Engineer: What surface does this nanobody cover, and what are the starting sequences?

Analyst: It covers a largely helical face of a ribbon-helix-helix antitoxin protein from an FCB group bacterium, where hydrophobic side chains lie among charged ones. Every structure and every verdict on binding here comes from computation, not experiment.

The target is MNKQMKYLVEGITKDIIAYLMEDNRCDLSTALKEFYNSETFAKLSDESTGLYIESSAYVYEMLKGELKFGEI

The starting binder is QVQLQESGGGLVQPGGSLRLSCAASGLTGDIVLWSWYRQAPGKERELVATTDVVIGMSQYADSVKGRFTISRDNAKNTVSLQMNSLKPEDTAVYYCNLDLLEGGKLKDYWGQGTQVTVSS

Predicted complex (target, then binder):
């Protein structure tokens, strides 16, 4: 992962962690582990997907879709 | 090989202070999260404090808020726990835990633990 991609991924990650903590009322370590272990993060960190250039809101909607299907 | 070495444990009187340190070597990925856990005899291991590298936030168990401070030194790959106003209830083995991002997945690593004993 090059420096620019890493910077973009980290920015999106910060936003998503904040969204998770607010929406799920969970602590930092829970939110971090939930996101980092998700398929959505795997795609975000994969250069070939180009997901890292999308908005944090777009990526968060993907994550919420993944978690909803995984719950049910 | 990733290795974590805790230090700084010992025997202290109630109201005293200790500073724990944990140094990481052999890193196989990016550091994401440092945590301190503790386990007293006959009790479940509990989270004491955590600090992340991405957001730069720290969180604490209610039982230690205002008394313990977690900090990290990125240059030395070290996390520390400053423990003030120690109580007998803080007696436990304290473990360092590190979450690394390896190949797109988190993997955590544990130290061997350091004993903290608070007794008069």
């Amino acid at each position: 992962m090059n420096k620019q991609m890493k910077y973009l991924v980290e920015g999106i990650t910060k936003d998503i962690i904040a969204y998770l903590m607010e929406d799920n009322r969970c602590d930092l370590s829970t939110a971090l582990k939930e996101f980092y272990n998700s398929e959505t993060f795997a795609k975000l960190s994969d250069e070939s997907t180009g997901l890292y250039i999308e908005s944090s809101a777009y990526v968060y909607e993907m994550l919420k879709g993944e978690l909803k299907f995984g719950e049910i | 090989q990733v290795q974590l070495q805790e230090s700084g444990g010992g025997l202290v009187q109630p109201g005293g202070s200790l500073r724990l340190s944990c140094a990481a070597s052999g890193l196989t990925g990016d550091i994401v999260l440092w945590s301190w856990y503790r386990q007293a005899p006959g009790k479940e291991r509990e989270l004491v404090a955590t600090t992340d590298v991405v957001i730069g936030m720290s969180q604490y168990a209610d039982s230690v808020k205002g008394r313990f401070t977690i900090s990290r030194d990125n240059a030395k790959n070290t996390v520390s726990l400053q423990m003030n106003s120690l109580k007998p209830e803080d007696t436990a083995v304290y473990y360092c835990n590190l979450d690394l991002l390896e190949g797109g997945k988190l993997k955590d690593y544990w130290g061997q633990g350091t004993q903290v004993t608070v007794s008069s």

Residues are numbered sequentially along each chain, not by an antibody scheme, and every replacement is in the binder.

Engineer: Leu106 in CDR3 rests against the target's Lys33 and Tyr36. Which way, if any, does Leu106Tyr move binding?

Analyst: Sharply downward, in the prediction. No reliable pose emerges, so the new contacts are unknown. A bulky ring may not fit where leucine does.

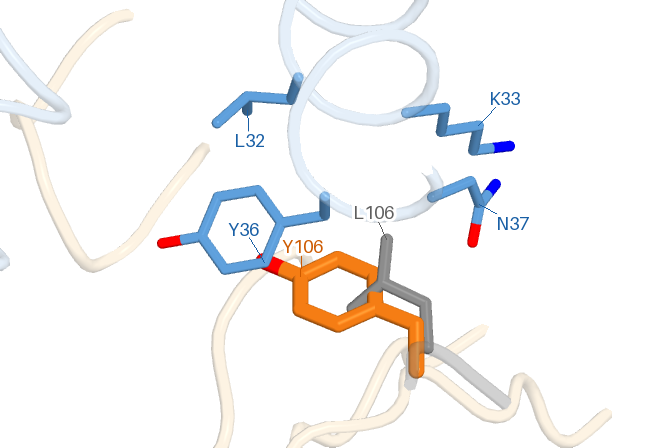
Leu106Tyr, overlaid on the earlier pose, near target Lys33 and Tyr36, with the old side chain gray, the new one orange and target residues blue. Throughout, dashed lines are the polar contacts of just the one model drawn; the text goes by what most predictions agree on, which may be fewer bonds.

Engineer: Gln59 in CDR2 touches the target's Asp27 and Leu28 and hydrogen-bonds to the latter's backbone. Is Gln59Arg at least as good as the best design so far, still the starting one?

Analyst: No, it is predicted to fall short, and its placement is uncertain. Despite the nearby acid, arginine may be too long to reproduce that hydrogen bond.

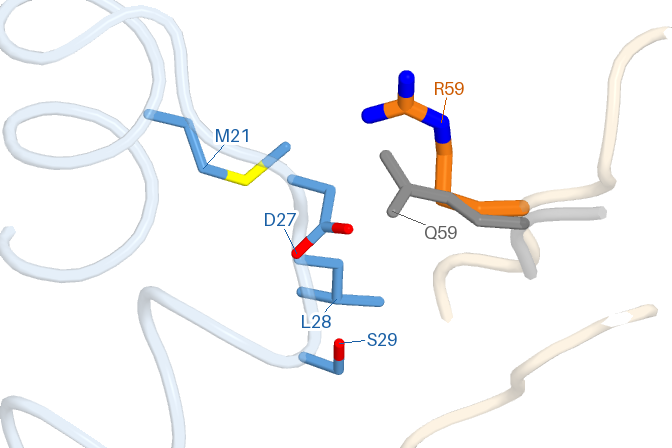
Gln59Arg near target Asp27 and Leu28.

Engineer: Back at Leu106, beside the target's Lys33 and Tyr36, what does Leu106Ile do?

Analyst: It impairs predicted binding and leaves the pose in doubt. Isoleucine is equally large but branches nearer the backbone, which suggests that shape matters here.

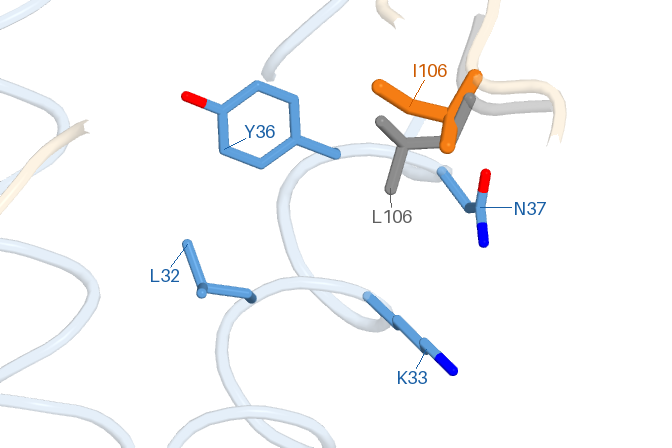
Leu106Ile, overlaid on the earlier pose, near target Lys33 and Tyr36.

Engineer: Asp52 in CDR2 lies against the target's Leu32. Does Asp52Phe reduce affinity?

Analyst: Yes, predicted affinity drops steeply, with no dependable pose. A hydrophobic partner for leucine sounds suitable, but the ring may lack room, or aspartate may help shape the loop.

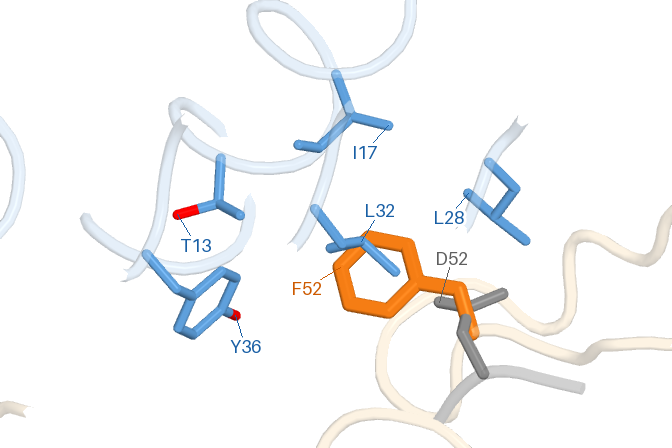
Asp52Phe near target Ile17, Leu28 and Leu32.

Engineer: Leu33 in CDR1 meets the target's Ser29, and Met57 in CDR2 meets its Leu28. How do Leu33Gln and Met57Leu together alter recognition?

Analyst: Modelled recognition worsens, and the docking is unsettled. Glutamine adds polarity and leucine lacks methionine's reach, so either could be responsible.

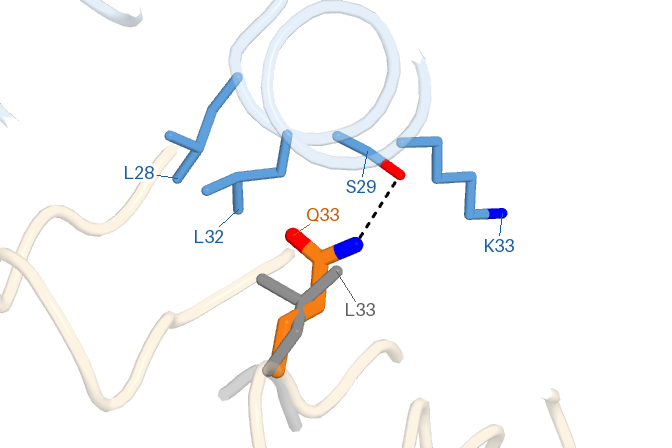
Leu33Gln near target Ser29 and Leu32.

Engineer: Asp52 contacts the target's Leu32, and Gln59 its Asp27 and Leu28. Where does Asp52Ser with Gln59Ile take binding?

Analyst: Downward, as computed, without a trustworthy pose. Isoleucine's side chain cannot hydrogen-bond to the target's backbone, though the serine may also contribute.

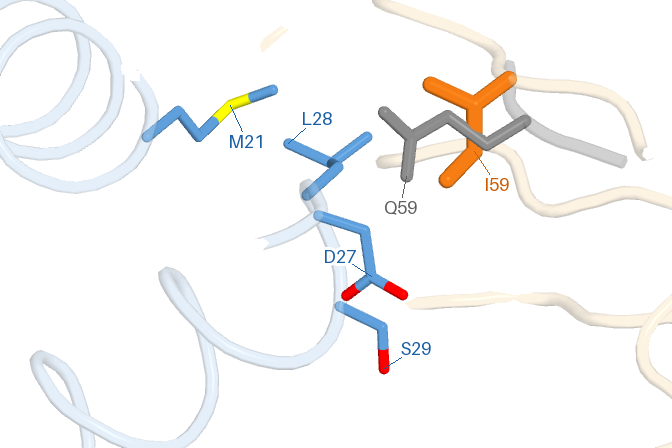
Gln59Ile near target Asp27 and Leu28.

Engineer: Ile55 in CDR2 sits on the target's Lys14 and Ile17. Does Ile55Phe, with Asp52Asn beside the target's Leu32, hold its own against the starting design?

Analyst: No, its predicted binding falls far short, and no pose is convincing. The ring could crowd the helix, or the lost charge could matter; this variant cannot separate them.

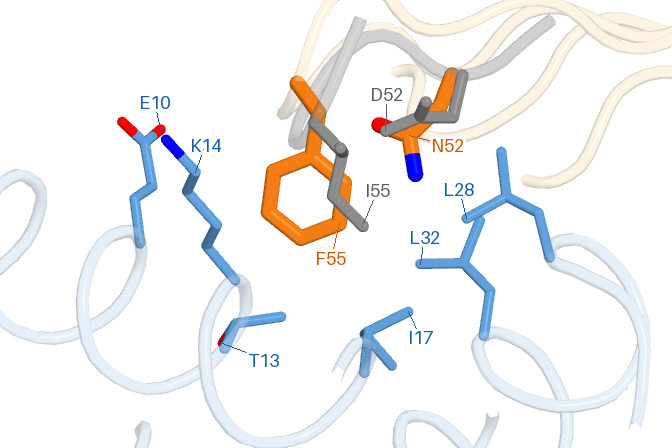
Ile55Phe and Asp52Asn near target Lys14, Ile17 and Leu32.

Engineer: Asp99 in CDR3 only grazes the target's Lys33. What is the effect of Asp99Asn?

Analyst: Predicted binding is essentially unchanged. Asparagine grazes the same lysine, so the charge seems to contribute little. The starting design stays.

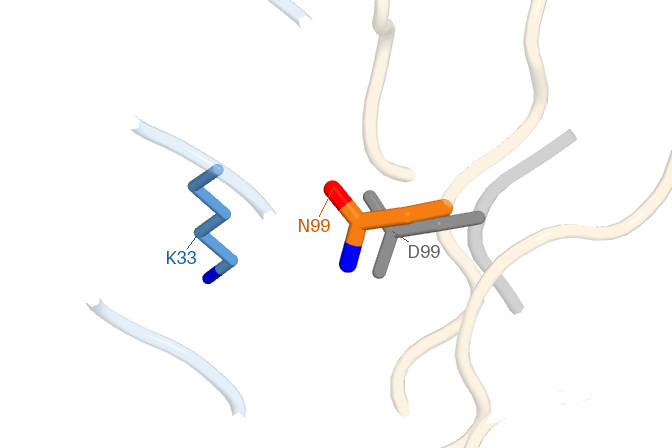
Asp99Asn near target Lys33.

Engineer: Val32 in CDR1 leans on the target's Tyr36. Does Val32Ile, together with Asp99Gly at that marginal Lys33 contact, lower affinity?

Analyst: No, it raises predicted affinity, and both replacements carry forward in the best design so far. Ile32 keeps the tyrosine contact, Gly99 has no lasting partner, and the binder's Thr50 now meets the target's Ser29. Isoleucine may cover the ring better, or glycine may let CDR3 settle, but neither is tested alone.

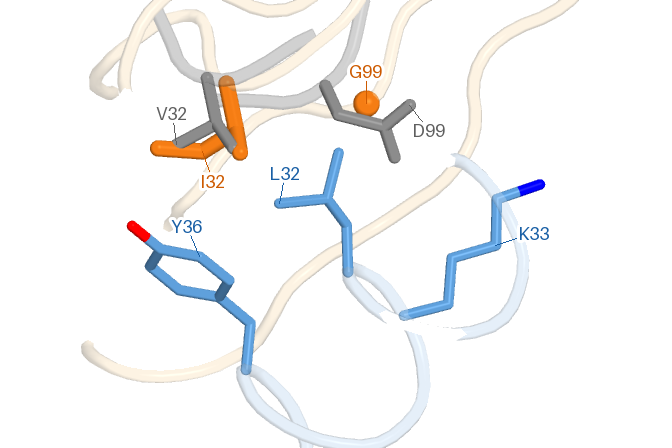
Val32Ile and Asp99Gly near target Lys33 and Tyr36.

Engineer: In that design, Met57 just brushes the target's Met21 and Leu28. How does Met57Phe change recognition?

Analyst: It is predicted to worsen, even though phenylalanine sits against the target's Leu28. The contacts don't explain the loss; perhaps methionine's flexibility suits this spot.

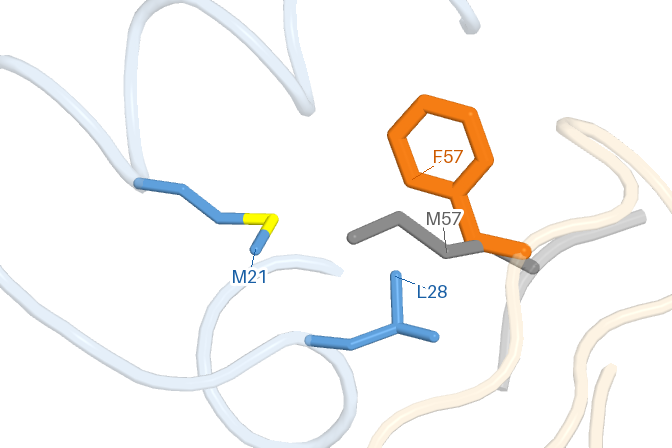
Met57Phe near target Met21 and Leu28.

Engineer: Leu33 now contacts the target's Ser29 and Leu32. In what direction does Leu33Phe shift binding?

Analyst: Upward, by prediction, making this the best design so far. Phe33 keeps both contacts and adds the target's Lys33. The binder's Leu47, Leu106 and Asp108 pick up the target's Asp27, Leu32 and Lys33 respectively, while its Leu101 leaves the target's Phe41. The broad ring probably covers more of the helix, including the lysine's hydrocarbon stem.

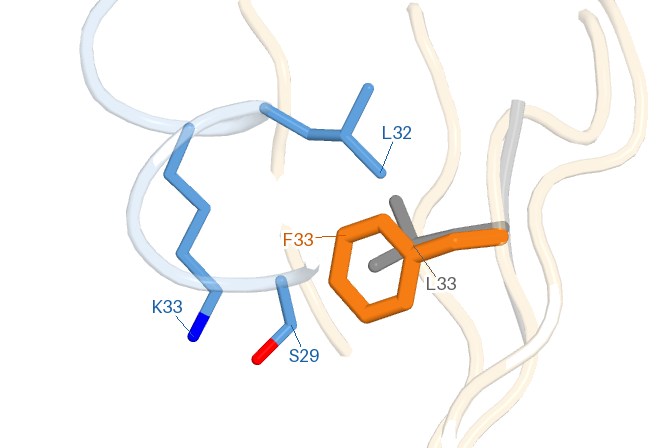
Leu33Phe near target Ser29, Leu32 and Lys33.

Engineer: Val54 in CDR2 now lies against the target's Glu10. I need to match the best design so far; does Val54Arg clear that bar?

Analyst: Yes, it surpasses it in predicted binding and is carried forward. Arg54 lies against the target's Tyr36, with no salt bridge to Glu10 apparent. The binder's Ile55 gains the target's Glu10 and Thr13, and Met57 gains its Lys14, while the binder's Asp108 loses its packing against Lys33. Arginine's long chain and flat, charged tip suit aromatic rings, which may help seat CDR2.

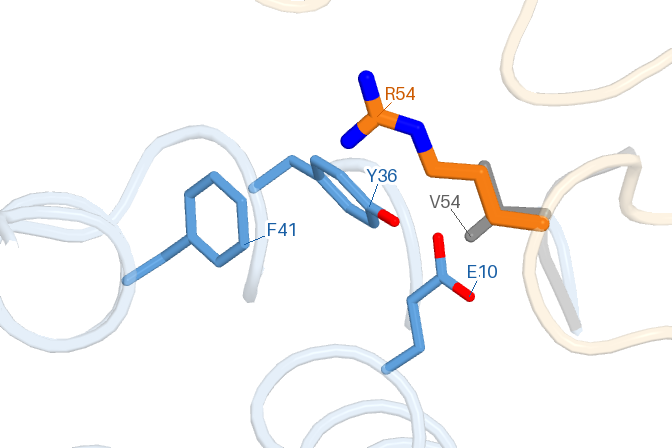
Val54Arg near target Glu10, Tyr36 and Phe41.

Engineer: Ser58 in CDR2 skims the target's Leu28, and Gly104 in CDR3 skims its Tyr36 and Asn37. What do Ser58Pro and Gly104Glu do together?

Analyst: They severely impair modelled binding. Glu104 remains peripheral, Pro58 makes no consistent contact, and neighbouring Met57 loses the target's Lys14, Ile17 and Leu28. Proline may distort CDR2, although losing glycine's flexibility could also hurt.

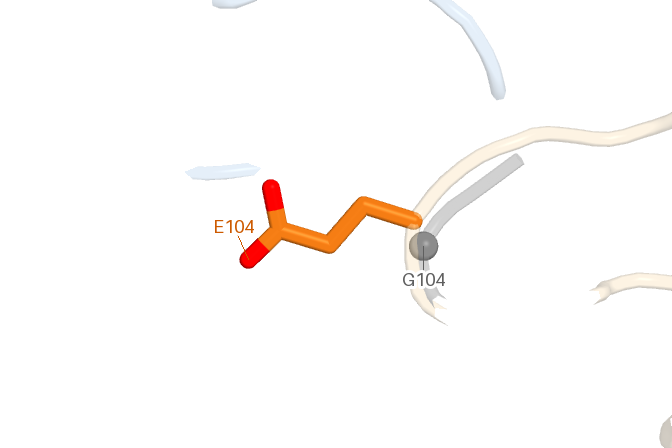
Gly104Glu, with no target residue close enough to be drawn.

Engineer: Leu106 now touches the target's Leu32, Lys33 and Tyr36, and its backbone hydrogen-bonds to Asn37. Does Leu106Tyr, paired with Gly104Leu at the edge of the target's Tyr36 and Asn37, weaken affinity?

Analyst: Yes, greatly, as computed. Tyr106 contacts the target's Tyr36 and Asn37 but loses Leu32, Lys33 and the hydrogen bond, while Leu104 reaches the target's Ser45. The binder's framework Tyr37 gains hydrogen bonds to the target's Ser29 and Lys33, yet Phe33 and Met57 lose contacts. The binder seems to shift, consistent with tyrosine's earlier result, though Leu104 may share responsibility.

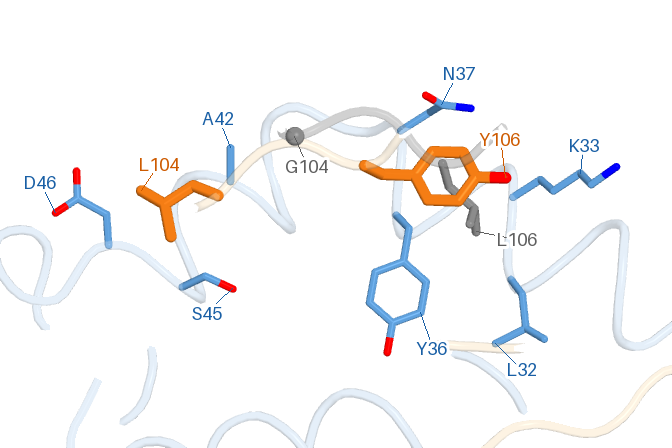
Leu106Tyr and Gly104Leu near target Tyr36, Asn37 and Ser45.

Engineer: Asp108 in CDR3 forms a salt bridge with the target's Lys33. How does Asp108Arg affect recognition?

Analyst: Predicted recognition worsens. Arginine touches the lysine, but like charges replace the bridge, probably unsettling the surroundings: the binder's Phe33, Asp52 and Leu101 lose the target's Lys33, Leu32 and Tyr36 respectively.

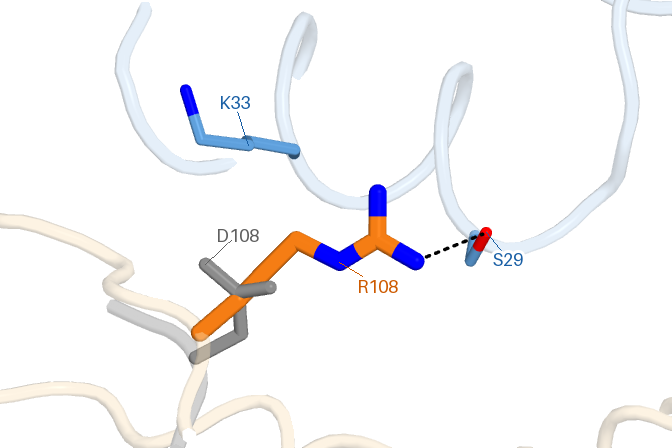
Asp108Arg near target Ser29 and Lys33.

Engineer: Leu101 in CDR3 rests on the target's Tyr36, and Leu106 spans its Leu32, Lys33 and Tyr36, with the backbone bond to Asn37. Which way do Leu101Gln and Leu106Pro move binding?

Analyst: Far downward, in the prediction. Gln101 hardly reaches the tyrosine. Pro106 touches the target's Lys33, Tyr36 and Asn37 but loses Leu32 and the hydrogen bond. Reduced hydrophobic cover and proline's missing backbone NH are both plausible causes.

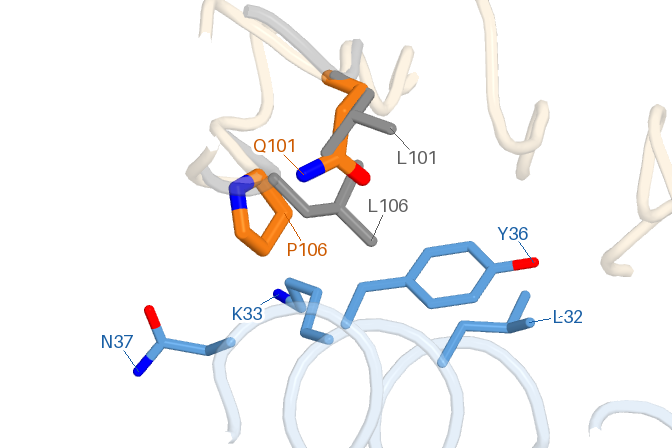
Leu106Pro and Leu101Gln near target Leu32, Lys33, Tyr36 and Asn37.

Engineer: Which design is best overall?

Analyst: The one carrying Val32Ile, Leu33Phe, Val54Arg and Asp99Gly. It is predicted to bind far better than the start, with a confidently modelled interface.

Its sequence is QVQLQESGGGLVQPGGSLRLSCAASGLTGDIIFWSWYRQAPGKERELVATTDVRIGMSQYADSVKGRFTISRDNAKNTVSLQMNSLKPEDTAVYYCNLGLLEGGKLKDYWGQGTQVTVSS

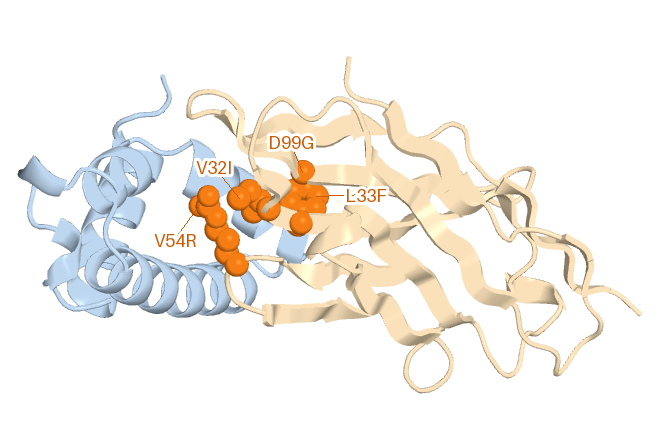
The final complex, with the target pale blue, the binder pale orange and side chains that differ from the start as orange spheres.

Engineer: What does this target want from a binder?

Analyst: The predictions favor surrounding the target's Tyr36 with hydrophobic Ile32, Leu101 and Leu106, plus the long Arg54. They favor an aromatic ring at binder position 33, over the target's Ser29, Leu32 and Lys33, and an acid at 108 to pair with that lysine. In CDR2, they favor keeping Ile55 and flexible Met57 against the target's Lys14 and Ile17, Asp52 beside its Leu32, and Gln59 bonded to its Leu28 backbone. Binder position 99 needs no charge.

They disfavor rings at binder positions 52, 57 and 106, isoleucine at 106, and arginine at 59 or 108. Prolines at 58 and 106, phenylalanine at 55 and larger residues at 104 also look risky, though that evidence comes only from paired replacements.